Scientist: What is the target, and where does the binder sit?

Colleague: It is a LuxR-type helix-turn-helix protein from Gammaproteobacteria, and the site is a helical stretch with its flanking loops. The structures and binding effects are all computed, and only experiments could confirm them.

Scientist: The binder is an antibody Fv, numbered sequentially along each chain.

The target sequence is: MSERELQVMMMITRGTNVQLIAESLHLSAKTVNSYRYRIFIKLKVKNDVELTLLAIRYGIVDSEAVTV

The starting binder is: VH: QVQLQQPGAELVKPGASVKVSCKASGYDVDVAYFYWVKQRPGQGLEWIGRILPYDGSTNYNQKFKGKATLTVDKSSSTAYMQLSSLTSEDSAVYYCAIELILDDDGMHYWGQGTSVTVSS VL: DIVMTQSQKFMSTSVGDRVSVTCKASQNVNNDLAWYQQKPGQSPKALIYSASNRASGVPDRFTGSGSGTDFTLTISNVQSEDLAEYFCQQSYSDPETFGAGTKLELK

In silico complex, binder last:
């Protein structure tokens, strides 16, 4: 995964919505969604919830810090 | 490589509907956006909208909400655009196009276009 | 809606010349800018994506430049097959929008 994909993934797993990710990274919402779908395809998850659960399982994100 | 096949022409009556197909081959349709673009004779290009087969999400140009409906049949790798309540303003060439999402190269592949003629 | 302005509707040139087609966005589009070539009776053909990257199979005499609001497609050593209409298009914000086009003609 690219550095930008990891950055987007980390923001998704912390509950940041696409619009706020786009604003923070100075990208379009479409570009953020393209990164999001590439992450889903590469990690074989279907949505933000499955991505977040995978991140918690692998110790990437603290389960108590996530607002699901 | 990626190829898009559209019907060449459609002749329709005012007030009717038409459904234009766009069959993709040479790529997995789930990892692409399908776009639709209108071009009237001697005019520029006008973006209608896009559909993402991966989750079925659509984004429309507000000008075409209520006029165009975008769908996709993943099993046949075919996107569809339905135009409703046809008027002479809808007579145009309609293109489908694909943007690939797995690469950063933003490649676009275009169909040959479908000429829709609305005749009274 | 972001308005894409191609101020020149027609440009006259000769084979072997260098020409620049300009495109101005009404607001920042980052590098989310594409260029297309269209010949009569044909569909648009992708030339440039992400402002400066050539699409596969496009000759290196086609060069895209610019970012933000001001973009340029440069054709060096113009060939007779380059006589066509050229459109810019932004993909930064929905609805995606096209310039009105610039026709490249022989003198």
């Amino acid at each position: 995964m690219s550095e930008r994909e990891l950055q987007v993934m980390m923001m998704i797993t912390r509950g940041t919505n696409v619009q706020l990710i786009a604003e923070s990274l100075h990208l379009s919402a479409k570009t953020v969604n393209s990164y999001r779908y590439r992450i889903f395809i590469k990690l074989k998850v279907k949505n933000d919830v499955e991505l977040t659960l995978l991140a918690i399982r692998y110790g990437i994100v603290d389960s108590e810090a996530v607002t699901v | 490589q990626v190829q898009l096949q559209q019907p060449g022409a459609e002749l329709v009556k005012p007030g009717a509907s038409v459904k234009v197909s766009c069959k993709a081959s040479g790529y997995d349709v789930d990892v692409a956006y399908f776009y639709w673009v209108k071009q009237r004779p001697g005019q520029g290009l006008e973006w209608i909208g896009r559909i993402l087969p991966y989750d079925g999400s659509t984004n429309y140009n507000q000008k075409f909400k209520g006029k165009a409906t975008l769908t996709v049949d993943k099993s046949s790798s075919t996107a569809y655009m339905q135009l409703s309540s046809l008027t002479s303003e809808d007579s145009a060439v309609y293109y489908c196009a694909i943007e690939l999402i797995l690469d950063d190269d933003g490649m676009h592949y275009w169909g040959q276009g479908t000429s829709v003629t609305v005749s009274s | 809606d972001i308005v894409m302005t191609q101020s020149q509707k027609f440009m006259s040139t000769s084979v072997g010349d260098r020409v620049s087609v300009t495109c101005k966005a009404s607001q920042n589009v980052n590098n989310d800018l594409a260029w297309y070539q269209q010949k009569p009776g044909q569909s648009p053909k992708a030339l440039i994506y992400s402002a400066s990257n050539r699409a596969s199979g496009v000759p290196d005499r086609f060069t895209g430049s610019g970012s933000g609001t001001d973009f340029t497609l440069t054709i060096s050593n113009v060939q007779s097959e380059d006589l066509a209409e050229y459109f810019c298009q932004q993909s930064y914000s929905d609805p995606e929008t096209f310039g009105a086009g610039t026709k490249l003609e022989l003198k």

What's the likely effect of heavy Tyr33His + Leu52Val + Asp104Val?

Colleague: Likely a large loss in binding, with no reliable pose. Originally, heavy Tyr33 grazes the target helix, Leu52 rests against target Tyr37, and Asp104 forms a salt bridge with target Arg38. Valine cannot supply that charge, but the mutations' effects aren't separable. The starting design remains our template, the best so far.

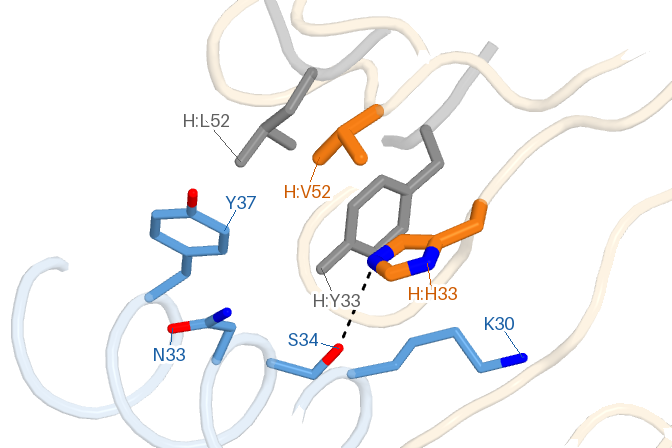
Heavy Tyr33His + Leu52Val near target Lys30, Asn33, Ser34 and Tyr37, with old side chains gray, new ones orange and target residues blue. Only one of the repeated predictions is pictured each time, with dashes for its possible hydrogen bonds; the description keeps to bonds found in a majority of the models.

Scientist: How does heavy Leu52Tyr affect the favourability of binding?

Colleague: It is predicted to go up, so this becomes the template. Tyrosine keeps this CDR-H2 position against target Tyr37, perhaps benefiting from ring-to-ring contact. Heavy Tyr33 also gains a hydrogen bond to target Lys30, though heavy Val31 loses touch with target Ile41.

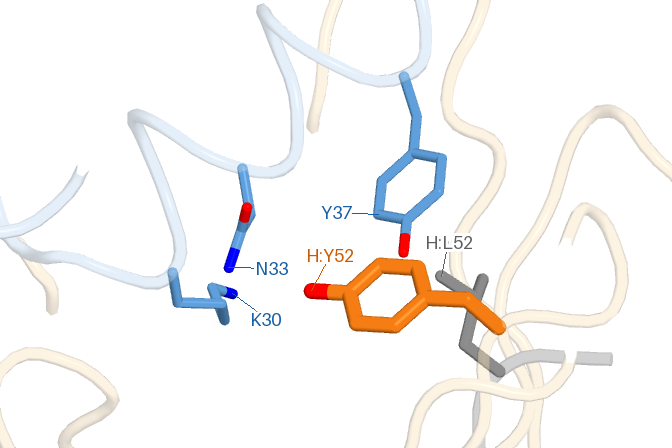
Heavy Leu52Tyr with target Lys30, Asn33 and Tyr37.

Scientist: What happens to affinity with heavy Arg50Tyr + Tyr54Phe + Glu99Asp?

Colleague: Predicted affinity falls steeply, and the model cannot place the binder confidently. In the template, heavy Arg50 and Glu99 both meet target Lys30, the latter through a salt bridge, while heavy Tyr54 covers target Tyr37, Phe40, Ile41 and Lys46. The shorter aspartate may not reach the lysine, though it isn't tested alone.

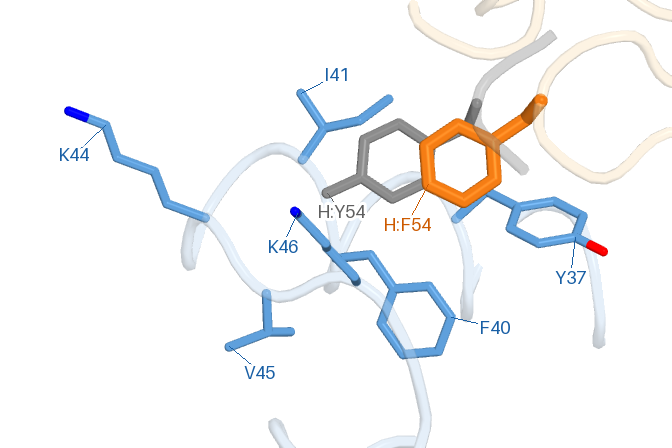
Heavy Tyr54Phe with target Tyr37, Phe40, Ile41 and Lys46.

Scientist: Is the effect of heavy Glu99Arg positive, negative or null?

Colleague: Strongly negative, by prediction. The salt bridge from CDR-H3 to target Lys30 gives way to two neighbouring positive charges, and heavy Tyr33 loses its hydrogen bond to that lysine. Repulsion replacing attraction is the likely cause.

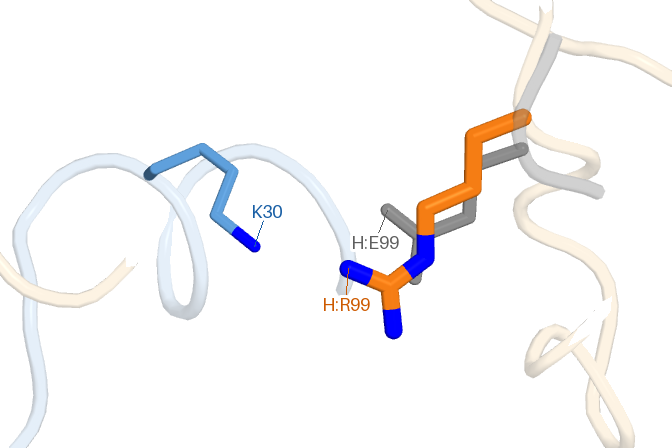
Heavy Glu99Arg with target Lys30.

Scientist: True or false: heavy Tyr54Phe alone binds less tightly than the template.

Colleague: False; predicted binding is roughly equal, and the template stays. Removing the hydroxyl costs hydrogen bonds to the backbone of target Phe40 and Val45, but the ring still covers the same four residues. The packing seems to matter more than those bonds.

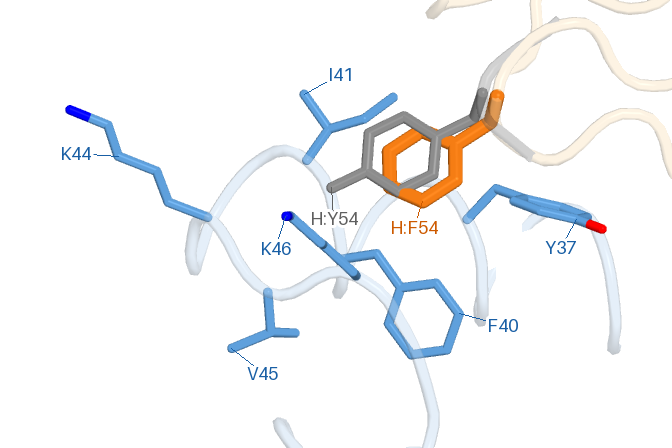
Heavy Tyr54Phe with target Tyr37, Phe40, Ile41, Val45 and Lys46.

Scientist: Does heavy Tyr52Phe + Ile101Val + Leu102Tyr bind more tightly or more loosely?

Colleague: Far more loosely, the prediction says, with no dependable pose. In the template, heavy Tyr52 touches target Tyr37, heavy Ile101 lies against target Ser34, Tyr37 and Arg38, and heavy Leu102 also meets Arg38. Shrinking one CDR-H3 side chain while enlarging its neighbour might spoil the fit, but the cause is unresolved.

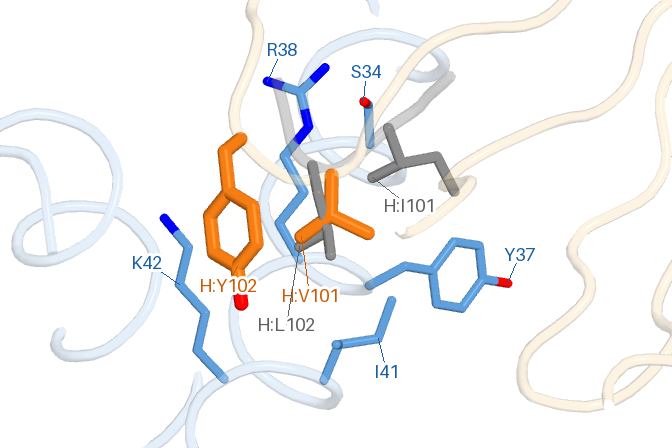
Heavy Ile101Val + Leu102Tyr with target Ser34, Tyr37, Arg38 and Ile41.

Scientist: What's the likely effect of heavy Tyr52Phe + heavy Asp55Tyr + light Tyr92Leu?

Colleague: Likely a major loss in binding, again without a trustworthy pose. The mutations remove the aspartate that hydrogen-bonds to target Tyr37, the hydroxyl of heavy Tyr52 beside it, and the light-chain ring resting on target Ser28. Any of them could contribute.

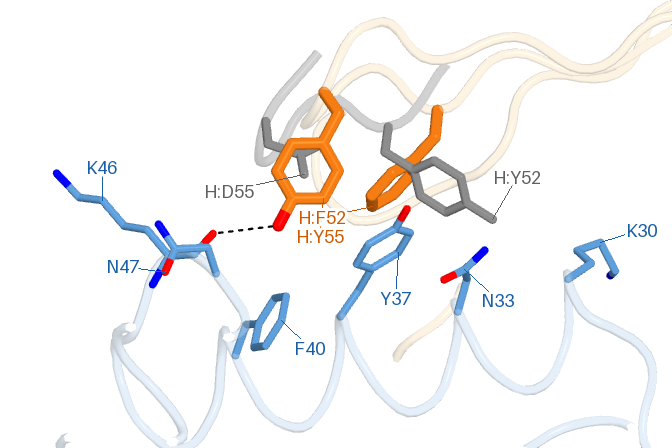
Heavy Asp55Tyr + Tyr52Phe with target Asn33, Tyr37 and Phe40.

Scientist: How does heavy Tyr54Ile affect the favourability of binding?

Colleague: It goes down in the model. Isoleucine keeps target Tyr37 and Phe40 but loses Ile41, Lys46 and both backbone hydrogen bonds, and a new bond from heavy Ser57 to target Tyr37 doesn't compensate. Since phenylalanine is tolerated, this patch probably needs a ring's breadth.

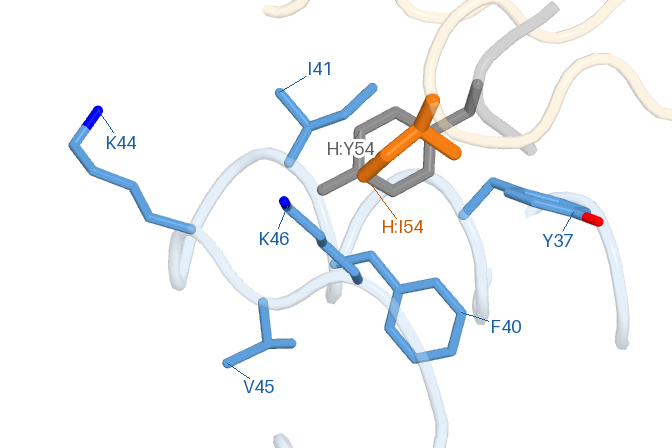
Heavy Tyr54Ile with target Tyr37, Phe40, Ile41 and Lys46.

Scientist: What happens to affinity with heavy Ile101Phe?

Colleague: Predicted affinity rises, giving a new template. The ring keeps target Ser34, Tyr37 and Arg38 and extends to Ile41, while heavy Tyr52 picks up target Asn33. Covering more of the helix apparently outweighs lost hydrogen bonds from heavy Tyr33, Tyr54 and the position 101 backbone.

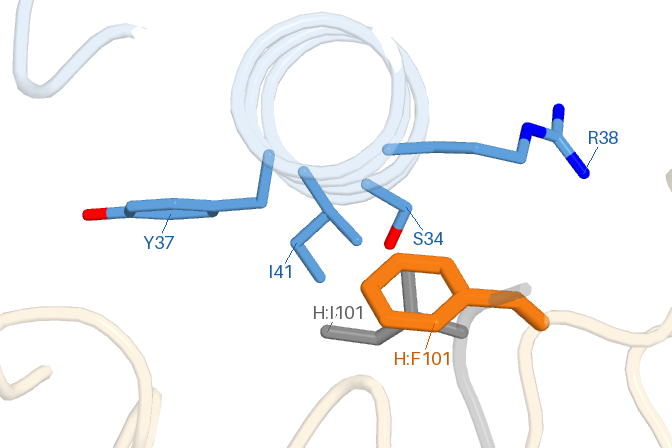
Heavy Ile101Phe with target Ser34, Tyr37, Arg38 and Ile41.

Scientist: Is the effect of heavy His108Arg positive, negative or null?

Colleague: Negative, as modelled. The histidine makes no lasting target contact, but arginine brings a positive charge near target Lys30. Repulsion probably explains the loss, despite a regained backbone hydrogen bond between heavy Phe101 and target Arg38.

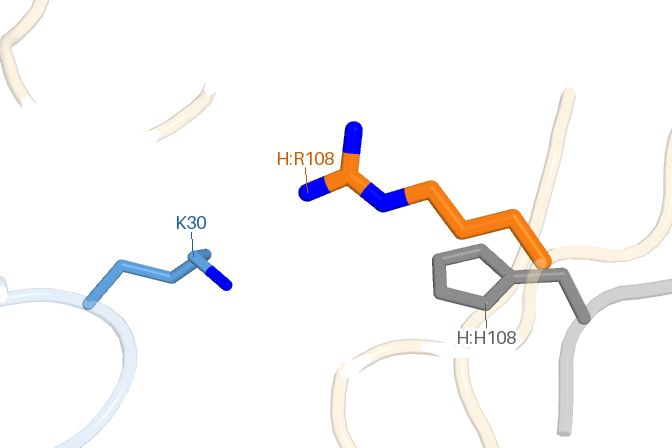
Heavy His108Arg with target Lys30.

Scientist: True or false: heavy Tyr52Thr + heavy Tyr54Phe + light Tyr92Trp binds less tightly than the template.

Colleague: False; it is predicted to bind more tightly, and all three mutations carry forward. In CDR-L3, the broader tryptophan spans target His26, Leu27 and Ser28, where tyrosine meets only Ser28. Heavy Thr52 keeps target Tyr37 but gives up Asn33, and heavy Phe54 keeps its packing without the bond to target Val45.

Elsewhere, heavy Tyr33 gains hydrogen bonds to the backbone of target Lys30 and Ser34, heavy Val31 regains target Ile41, and heavy Phe101 stops packing against target Arg38. No single mutation can take the credit.

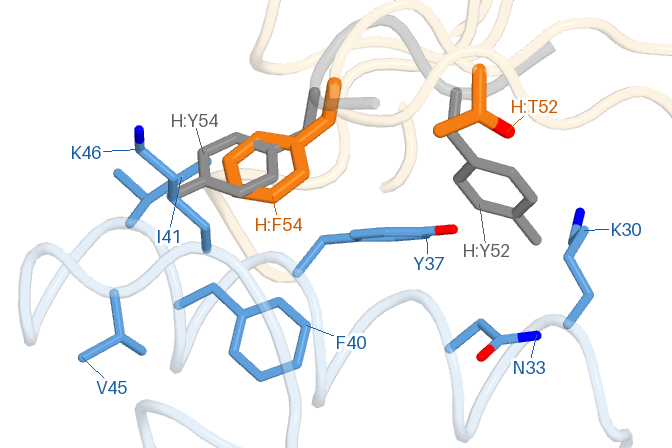
Heavy Tyr54Phe + Tyr52Thr with target Asn33, Tyr37, Phe40, Ile41 and Lys46.

Scientist: Does heavy Phe54Met + heavy Phe101Ser + light Asn30Tyr bind more tightly or more loosely?

Colleague: Much more loosely, by prediction. Methionine loses target Phe40 and Lys46, serine keeps only a backbone bond to target Arg38, and light Tyr30 merely brushes target His26, whose backbone the asparagine hydrogen-bonds. Heavy Val31 and Asp55 lose packing too, so the damage is probably shared.

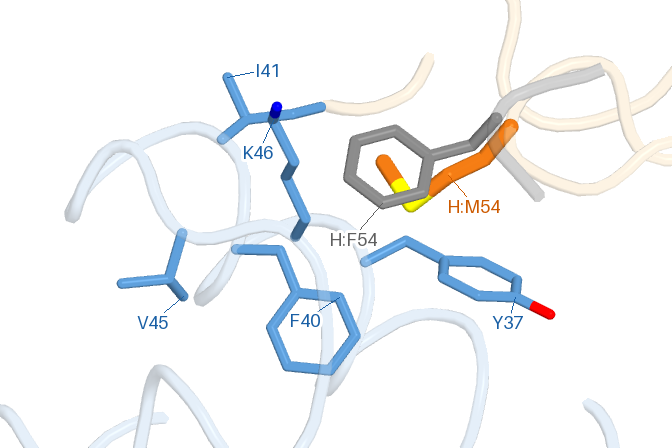
Heavy Phe54Met with target Tyr37, Phe40, Ile41 and Lys46.

Scientist: What's the likely effect of heavy Thr52His?

Colleague: Likely a loss in binding. Histidine still touches target Tyr37, and heavy Phe101 regains target Arg38, but heavy Tyr33 loses its hydrogen bonds to target Ser34 and the Lys30 backbone. Size alone is an unlikely explanation, since tyrosine helps here in an earlier template; disturbing heavy Tyr33 seems more plausible.

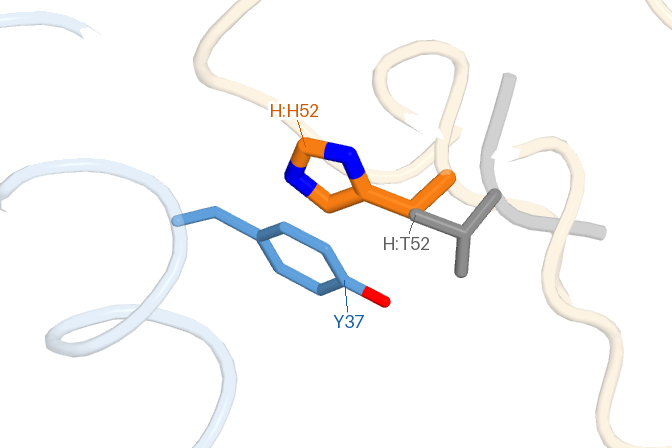
Heavy Thr52His with target Tyr37.

Scientist: How does heavy Tyr35Phe + heavy Phe101Ile + light Glu96Lys affect the favourability of binding?

Colleague: It drops sharply in the prediction. Target Lys30 loses its hydrogen bond from heavy Tyr35, its salt bridge with light Glu96 and its contacts with heavy Tyr33. Heavy Ile101 trades target Ser34 for Arg38 packing, and light Trp92 loses target His26. Stripping the lysine's partners probably matters, although reverting position 101 may also hurt.

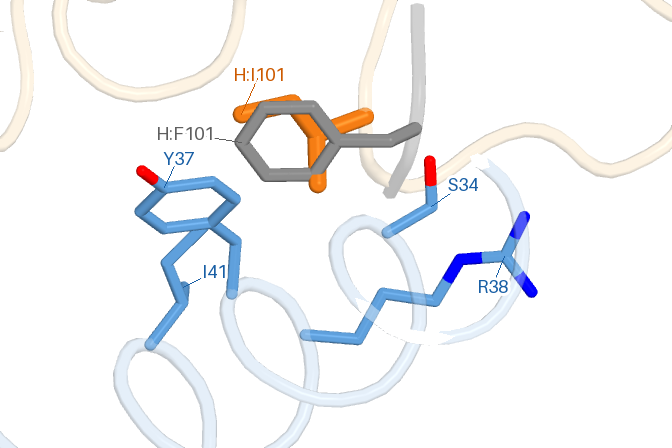
Heavy Phe101Ile with target Ser34, Tyr37, Arg38 and Ile41.

Scientist: What happens to affinity with light Asn28Gly?

Colleague: Predicted affinity holds steady, and the template is unchanged. This CDR-L1 asparagine only skims target His26, so there seems little to lose when glycine leaves that contact behind.

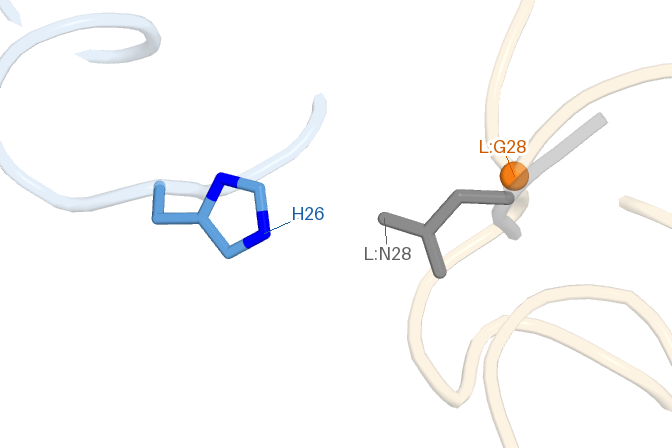
Light Asn28Gly with target His26.

Scientist: Is the effect of heavy Asp55Trp positive, negative or null?

Colleague: Strongly negative in the model. Tryptophan reaches target Asn33, Arg36 and Phe40, but gives up the aspartate's hydrogen bond and packing with target Tyr37. Neighbouring heavy Phe54 also loses target Ile41 and Lys46, suggesting that the bulky ring unsettles the loop.

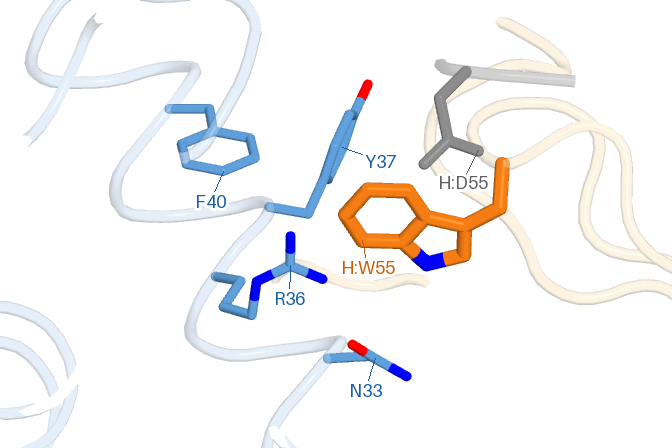
Heavy Asp55Trp with target Asn33, Arg36, Tyr37 and Phe40.

Scientist: Which candidate is best overall?

Colleague: The one carrying heavy Leu52Thr + heavy Tyr54Phe + heavy Ile101Phe + light Tyr92Trp. It is predicted to bind far better than the start, with moderate confidence in the interface.

Its sequence is: VH: QVQLQQPGAELVKPGASVKVSCKASGYDVDVAYFYWVKQRPGQGLEWIGRITPFDGSTNYNQKFKGKATLTVDKSSSTAYMQLSSLTSEDSAVYYCAIELFLDDDGMHYWGQGTSVTVSS VL: DIVMTQSQKFMSTSVGDRVSVTCKASQNVNNDLAWYQQKPGQSPKALIYSASNRASGVPDRFTGSGSGTDFTLTISNVQSEDLAEYFCQQSWSDPETFGAGTKLELK

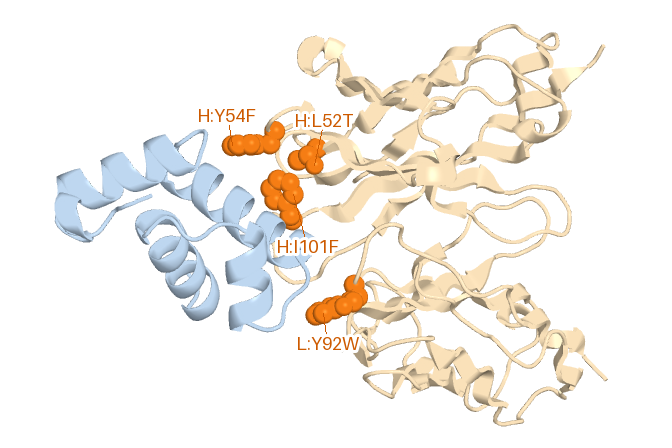
The final complex, with the target pale blue, the binder pale orange and side chains that differ from the start as orange spheres.

Scientist: So what does this target want from a binder?

Colleague: The predictions favour aromatic rings at heavy 54 and 101, covering the helix face around target Tyr37 and Ile41, with a small hydrogen-bonding residue, Asp55, alongside on the heavy chain. They favour surrounding target Lys30 with acidic heavy Glu99 and light Glu96 and the hydroxyls of heavy Tyr33 and Tyr35, while heavy Asp104 pairs with target Arg38. Heavy Thr52 and light Trp92 look favourable, though only as part of a combination.

They argue against adding positive charge near target Lys30, replacing the ring at heavy 54 with an aliphatic side chain, putting histidine at heavy 52, or crowding heavy 55 with a large aromatic.